# Nanobody variants against a DUF309 domain-containing protein

The target was a DUF309 domain-containing protein from unclassified Ignavibacteria.

Target sequence (possibly a single domain of the protein): MEESEQFVKAVDQFNNADFFTAHDSFEELWSDCRTDGRDFLQGLVQLSVGMFHLISGNFKGAVSQLSKSVEKLERFTPKFSEIDVFYVVSKVKNLIFEIEDFQKNDESKSLKELITYFIFPIKYQKENHYGDKDN

Starting nanobody (numbered sequentially, like the target): QVQLQESGGGLVQPGGSLRLSCAASGSTNNLLIMGWYRQTPGNQRELVATILINGKAEYADSLKGRFTISRENAENTVYLQMNSLKPEDTAIYYCKYVKLVTYLGVEDYWGQGTQVTVSS

Predicted complex (target, then binder):
């Protein structure tokens, strides 16, 4: 399987907030995968499903799937398949906390605010973070 | 790109009713919030009602009990049922959709507006 092409497409779909399509794409990669990376792909499927539930207003379903995604993805920290897994897991954990806080205090926040402040990309690991342009 | 088209406006007598609709076309995934705003000459657009993708609705305080917002997600359409209309409800009514575009944020889309006139 050409992991880079089909995988990059699935990541792009996720990063463009097309979570339903992203979950389909990751699930197809998962079903074809016969390596140790199969559980990593399952984690990304669960992440995509969790995000879809979130933007659909199903907060219980979102927390459930996002929590399962953390359990799968933590095994692949800090980096796997060029992905900064530590970053993704950290962002998912923070998002779970914020969804649960939103549910307790939904009068003080809006769904728009939750999504716009806490949505995040599946991020590739950078080899050199300190270049001339960065610092 | 999302295009919005309002319909259902018109002339009505005080105490009457109208139902506005707004349909989205184009890239209609992730329409998180749909809403209605209205504008009178010389004033800024004011919120009438919003409705989230999960059906939770909020209304401007002065309009509670007279106006009802609803949405049909399968058709990407939002409705505003306006009852017990008063002359002060005369305005151009605009629909607004908020779409989640990327992890970087949302985009707002506005309709062209539909005139509602309440007069004897």
């Amino acid at each position: 399987m050409e992991e880079s092409e089909q995988f990059v497409k699935a990541v792009d779909q996720f990063n463009n907030a097309d979570f339903f399509t992203a979950h389909d794409s990751f699930e197809e990669l998962w079903s074809d995968c016969r390596t140790d990376g199969r559980d990593f792909l399952q984690g990304l499927v669960q992440l995509s499903v969790g995000m879809f539930h979130l933007i659909s207003g199903n907060f219980k379903g979102a927390v459930s799937q996002l929590s399962k995604s953390v359990e799968k993805l933590e095994r692949f920290t800090p980096k796997f398949s060029e992905i900064d897994v530590f970053y993704v897991v950290s962002k998912v954990k923070n998002l779970i906390f914020e969804i649960e806080d939103f549910q307790k205090n939904d009068e003080s926040k809006s769904l728009k605010e939750l999504i716009t402040y806490f949505i995040f990309p599946i991020k590739y690991q950078k080899e050199n973070h300190y270049g001339d342009k960065d610092n | 790109q999302v295009q919005l088209q309002e319909s259902g406006g018109g002339l009505v007598q005080p105490g009457g009713s109208l139902r506005l609709s707004c349909a989205a076309s184009g890239s209609t995934n992730n329409l998180l919030i749909m809403g209605w705003y209205r504008q009178t000459p010389g004033n800024q657009r004011e919120l009438v009602a919003t409705i989230l993708i999960n059906g939770k609705a909020e209304y401007a305080d002065s309009l509670k009990g007279r106006f009802t917002i609803s949405r049909e997600n399968a058709e990407n359409t939002v409705y505003l049922q306006m009852n017990s209309l008063k002359p002060e409800d005369t305005a151009i009514y605009y629909c607004k959709y908020v779409k989640l575009v990327t992890y970087l944020g949302v985009e707002d889309y506005w309709g062209q507006g539909t005139q509602v006139t309440v007069s004897s």

All structures were computer models, and all effects on binding were predicted from their interfaces rather than measured.

## 1. I33D

The starting nanobody served as the first template. Its I33, in CDR1, lay against the target's helical K112 and was replaced by aspartate. The variant ranked far lower and was dropped, with no reliable binding mode emerging. Aspartate might have paired with the lysine's charge, but the isoleucine probably contributed by covering the hydrocarbon part of that side chain, which a short carboxylate does poorly.

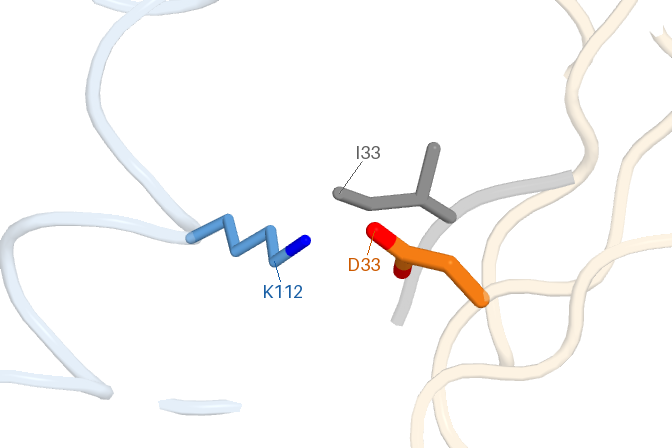
I33D beside target K112, with the old side chain in gray, the new one in orange and target residues in blue. Throughout, dashed lines are the polar contacts of just the one model drawn; the discussion ignores those that don't recur across predictions.

## 2. L32R

The neighboring CDR1 residue, L32, touched the target's I55 and I115, both in helices. With arginine there, the predicted effect was strongly negative. The nanobody could no longer be placed with confidence, likely because a long, charged side chain had been pushed against two aliphatic residues with nothing to compensate for its lost water.

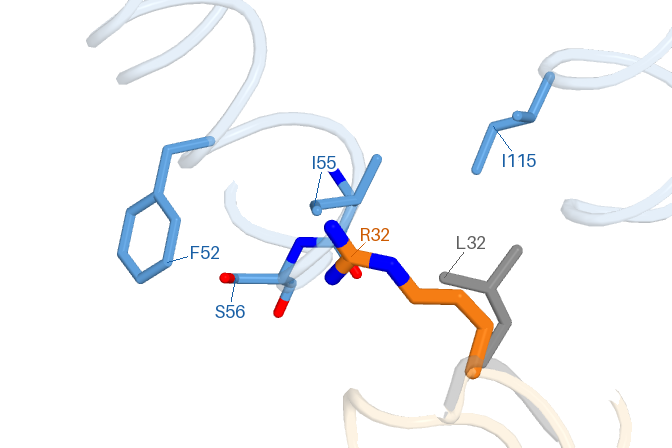
L32R laid onto the template's pose, with target F52, I55, S56 and I115.

## 3. Y103R

In CDR3, Y103 made a main-chain hydrogen bond to the backbone of target N15 and rested against N15, F120 and P121. Its arginine replacement came out far behind in the prediction, with an uncertain pose. Arginine can make the same backbone bond, so the likelier loss was the aromatic ring, a good partner for phenylalanine and proline.

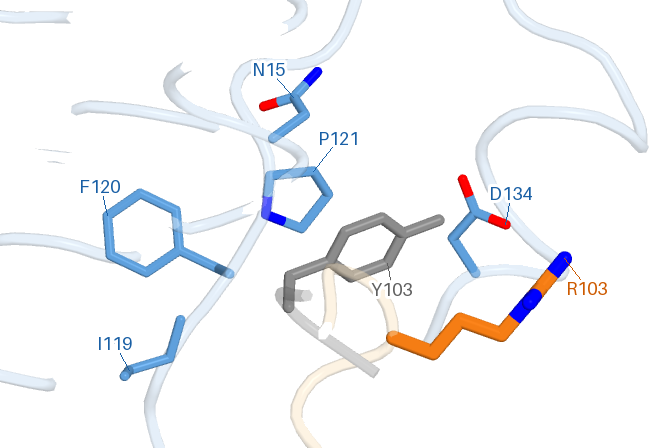
Y103R with target N15, I119, F120, P121 and D134.

## 4. T102S, Y103W and V106A

This variant combined substitutions in CDR3. T102 contacted target N16, Y103 sat against target N15, F120 and P121, and V106 only grazed target K112 and T116. The modelled interface improved, and the variant became the template.

S102 stayed against N16, W103 kept the tyrosine's partners and backbone hydrogen bond, and A106 made no lasting contact. The broader indole may have covered F120 and P121 better, but the gain could not be assigned to any one substitution.

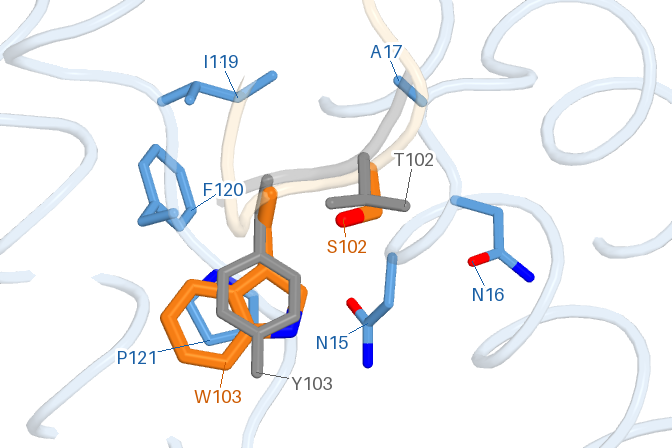
Y103W and T102S with target N15, N16, A17, I119, F120 and P121.

## 5. S102E

The template's new S102, resting against target N16, was changed to glutamate. The variant was predicted to bind much worse, and its placement was unreliable. Since serine and threonine had both fitted, the position probably preferred a small, neutral side chain, although size and charge could not be separated here.

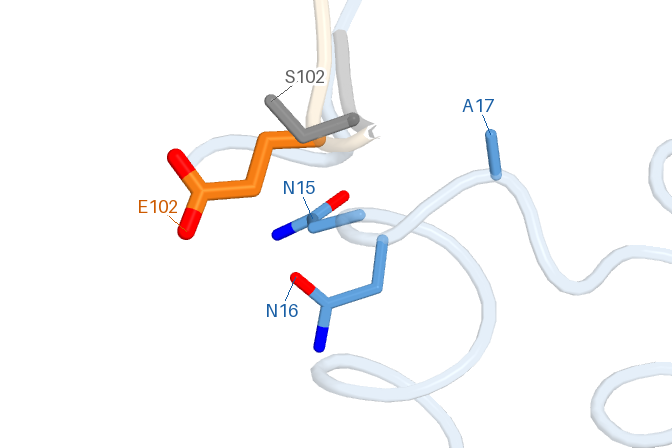
S102E with target N15, N16 and A17.

## 6. I33V, S102N and W103Y

Here I33, on target K112, was shortened to valine, and S102, on target N16, became asparagine. W103 reverted to tyrosine at the target's N15, F120 and P121. The variant ranked lower, so the template stayed.

Each new residue kept its predecessor's partners, and the backbone bond to N15 survived, so the contacts did not explain the decline. Less nonpolar surface at 33 or 103, or more bulk at 102, could have been responsible.

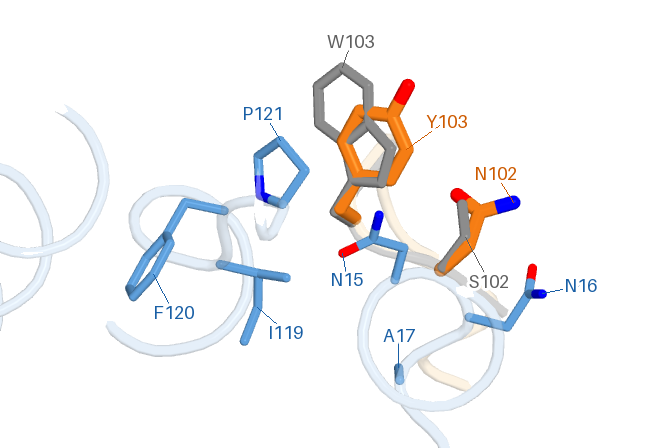
W103Y and S102N with target N15, N16, A17, I119, F120 and P121.

## 7. L32F, I33V and S102Y

In the template, L32 touched target I115, I33 touched target K112 and S102 touched target N16. They became phenylalanine, valine and tyrosine, respectively. The modelled interface deteriorated sharply, leaving no dependable pose. Valine at 33 had been compatible with a defined pose in the previous variant, so crowding by one or both new rings seemed more likely, though neither was tested alone.

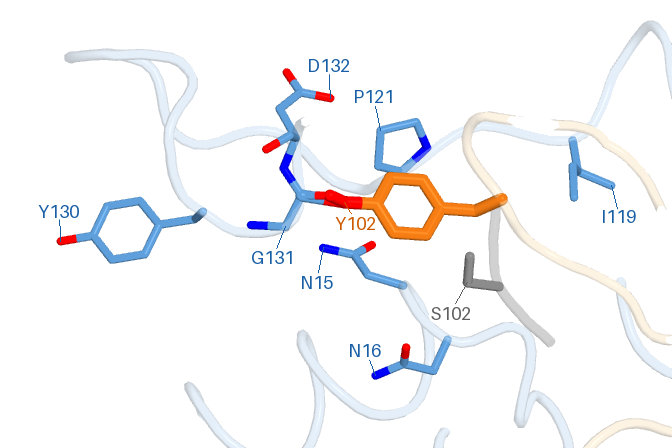
S102Y with target N15, N16, I119, P121, Y130, G131 and D132.

## 8. L100F

L100 in CDR3 nestled among the target's A17, I115 and I119. Exchanging it for phenylalanine had a large negative predicted effect, and the model did not settle on a binding mode. Both side chains are hydrophobic, which pointed to shape as the problem. A rigid, flat ring probably could not fit the space that the branched leucine filled.

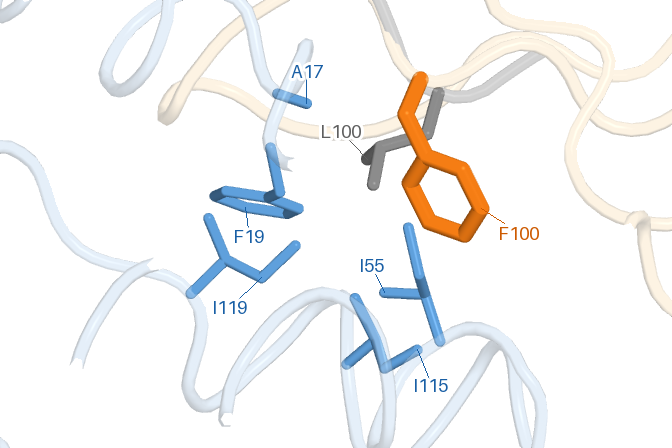
L100F with target A17, F19, I55, I115 and I119.

## 9. N29R

N29 in CDR1, which had no persistent contact with the target, was replaced by arginine. This variant came out ahead in the prediction and took over as the template.

R29 hydrogen-bonded to the backbone of target N16 and A17 and lay against target D18, while the nanobody's N54 gained a contact with target G57. Arginine's length and hydrogen-bond donors apparently let it reach a stretch of backbone that asparagine had left unused. The negative charge of D18 may also have favored it.

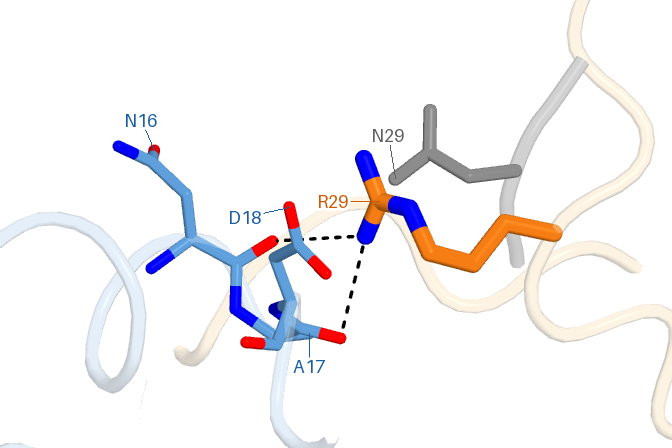
N29R with target N16, A17 and D18.

## 10. W103P

Proline was substituted for W103, which bonded to the backbone of target N15 and covered target F120 and P121. The variant ranked far lower, without a trustworthy pose. Proline lacks an amide hydrogen and restricts the main chain, so it may have disrupted the backbone pairing as well as removing the aromatic surface.

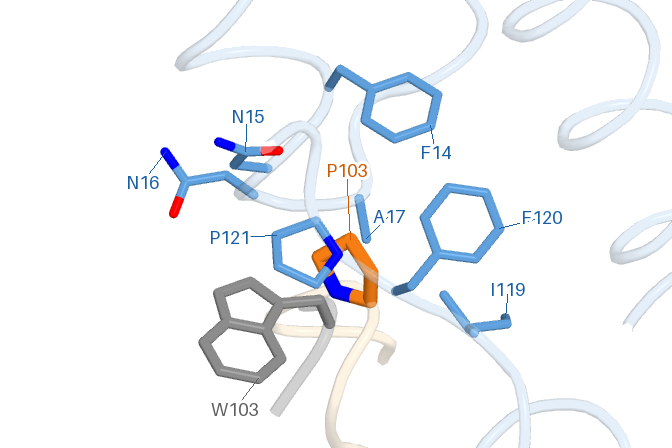
W103P with target F14, N15, N16, A17, I119, F120 and P121.

## 11. W103K

The same tryptophan, set against target N15, F120 and P121, was next changed to lysine. Predicted binding was much worse, and the nanobody's position was again uncertain. Lysine has an ordinary backbone, so this result, like that for arginine, suggested that main-chain bonding was insufficient without an aromatic side chain.

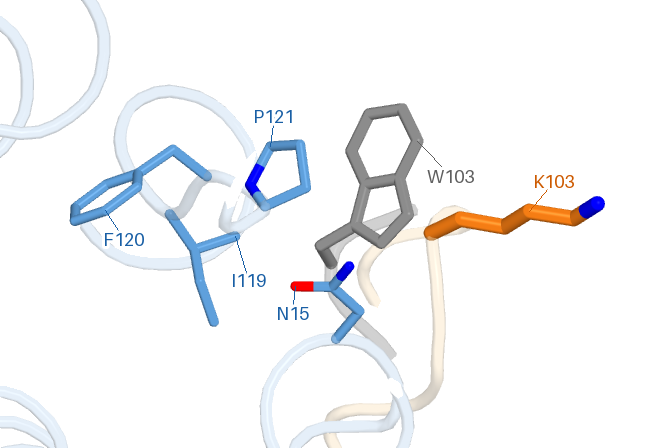
W103K laid onto the template's pose, with target N15, I119, F120 and P121.

## 12. L52D

The nanobody's L52, in CDR2, contacted L111 in a target helix and was replaced by aspartate. The modelled interface improved greatly, and the variant was adopted as the template.

D52 still touched L111, and the nanobody's N54 gained a hydrogen bond to the backbone of target G57. Meanwhile R29 lost its bond to target A17, and the nanobody's D108 lost a salt bridge with target K112. These mixed changes did not readily explain so large a gain. Aspartate is no natural partner for leucine, so it may have acted indirectly, by repositioning CDR2 toward G57.

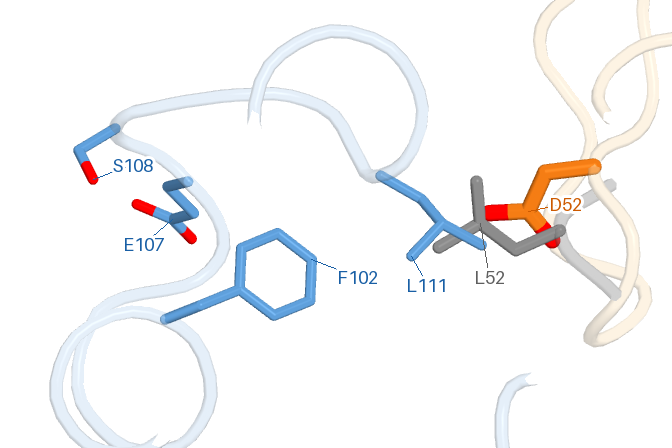
L52D with target F102, E107, S108 and L111.

## 13. I33T, L100F and S102R

Threonine replaced I33 at target K112, phenylalanine replaced L100 at target A17, I115 and I119, and arginine replaced S102 at target N16. The combination fell far behind in the prediction and gave no convincing pose. L100F had been very unfavorable alone in an earlier template and may have sufficed here. Added polarity at 33 and bulk at 102 could also have contributed.

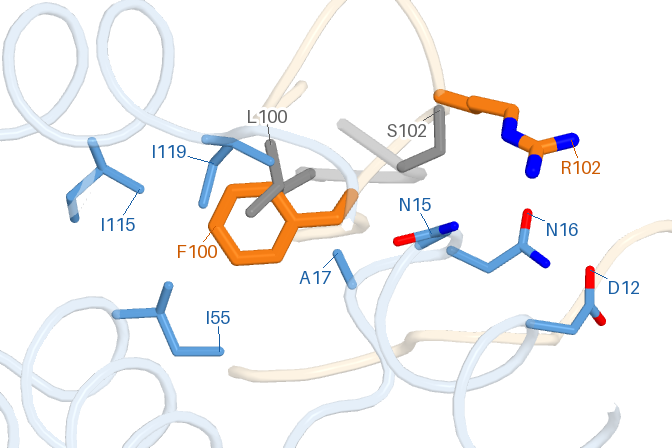
L100F and S102R with target D12, N15, N16, A17, I55, I115 and I119.

## 14. R29Y

The template's R29 hydrogen-bonded to the backbone of target N16 and leaned on target D18. With tyrosine in its place, the variant ranked much lower. Y29 retained the D18 contact but not the hydrogen bond. Simply touching D18 thus seemed inadequate, and arginine's value probably lay in its backbone bonding, its positive charge or both.

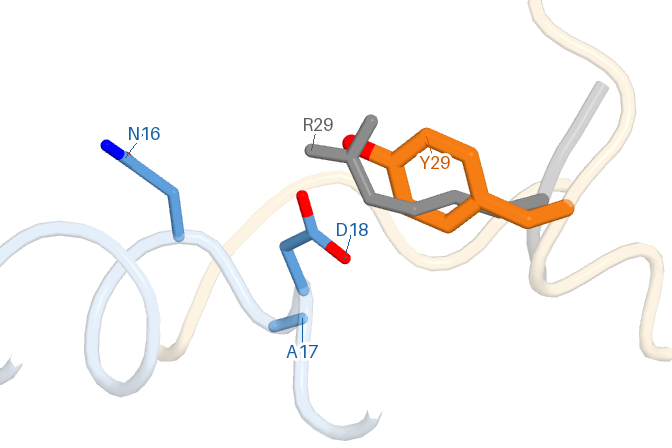
R29Y with target N16, A17 and D18.

## 15. R29M, K56R and V101S

R29, engaged with target N16 and D18, became methionine. The nanobody's K56 in CDR2, which brushed target D106, became arginine, and its V101 in CDR3, in faint contact with target N16 and A17, became serine. The predicted effect was strongly negative, no pose was well supported, and the template was kept. Methionine offers neither arginine's charge nor its side-chain donors, making it a plausible cause, but the other substitutions could not be excluded.

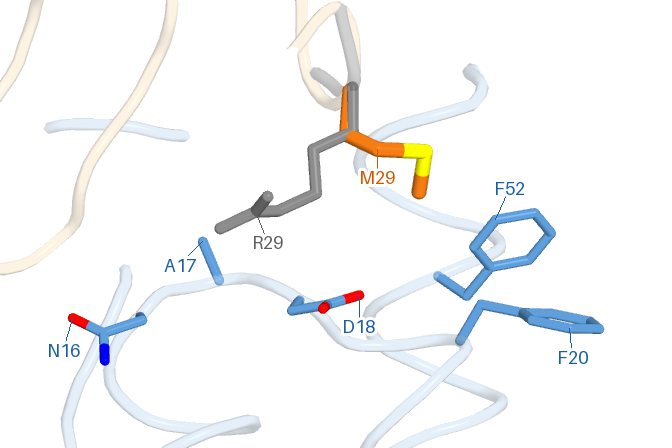
R29M laid onto the template's pose, with target N16, A17, D18, F20 and F52.

## The final design and what the target favors

The best design was variant 12, carrying N29R, L52D, T102S, Y103W and V106A. It was predicted to bind far better than the starting nanobody, and its interface was modelled with confidence.

Final sequence: QVQLQESGGGLVQPGGSLRLSCAASGSTRNLLIMGWYRQTPGNQRELVATIDINGKAEYADSLKGRFTISRENAENTVYLQMNSLKPEDTAIYYCKYVKLVSWLGAEDYWGQGTQVTVSS

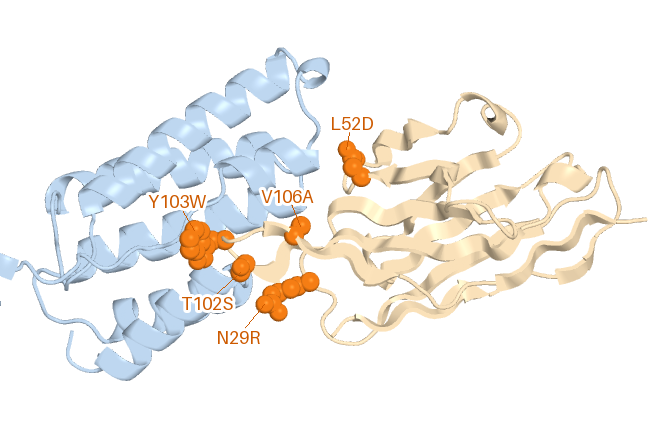
The final complex, with the target in pale blue, the nanobody in pale orange and side chains that differ from the start as orange spheres.

The predictions favored aliphatic side chains at the heart of the interface: the nanobody's L32 on target I115, its I33 on target K112, and its L100 among target A17, I115 and I119. They also favored an aromatic residue at nanobody position 103, against target F120 and P121 and backbone-bonded to N15. Tryptophan appeared in the best designs, although its advantage over tyrosine was never isolated. Next to it, a small, neutral residue such as S102 suited target N16.

Around these contacts, the models favored polar groups that reached the target's backbone: R29 to N16, N30 to A17 and N54 to G57. Aspartate was strongly preferred to leucine at nanobody position 52, perhaps indirectly. The nanobody's I53, on target S56 and L111, and V98, on target K112, completed the interface but, like N30 and N54, were never varied.

The predictions argued against arginine at nanobody position 32, aspartate at 33, phenylalanine at 100, glutamate and probably other large residues at 102, basic residues or proline at 103, and giving up the arginine at 29.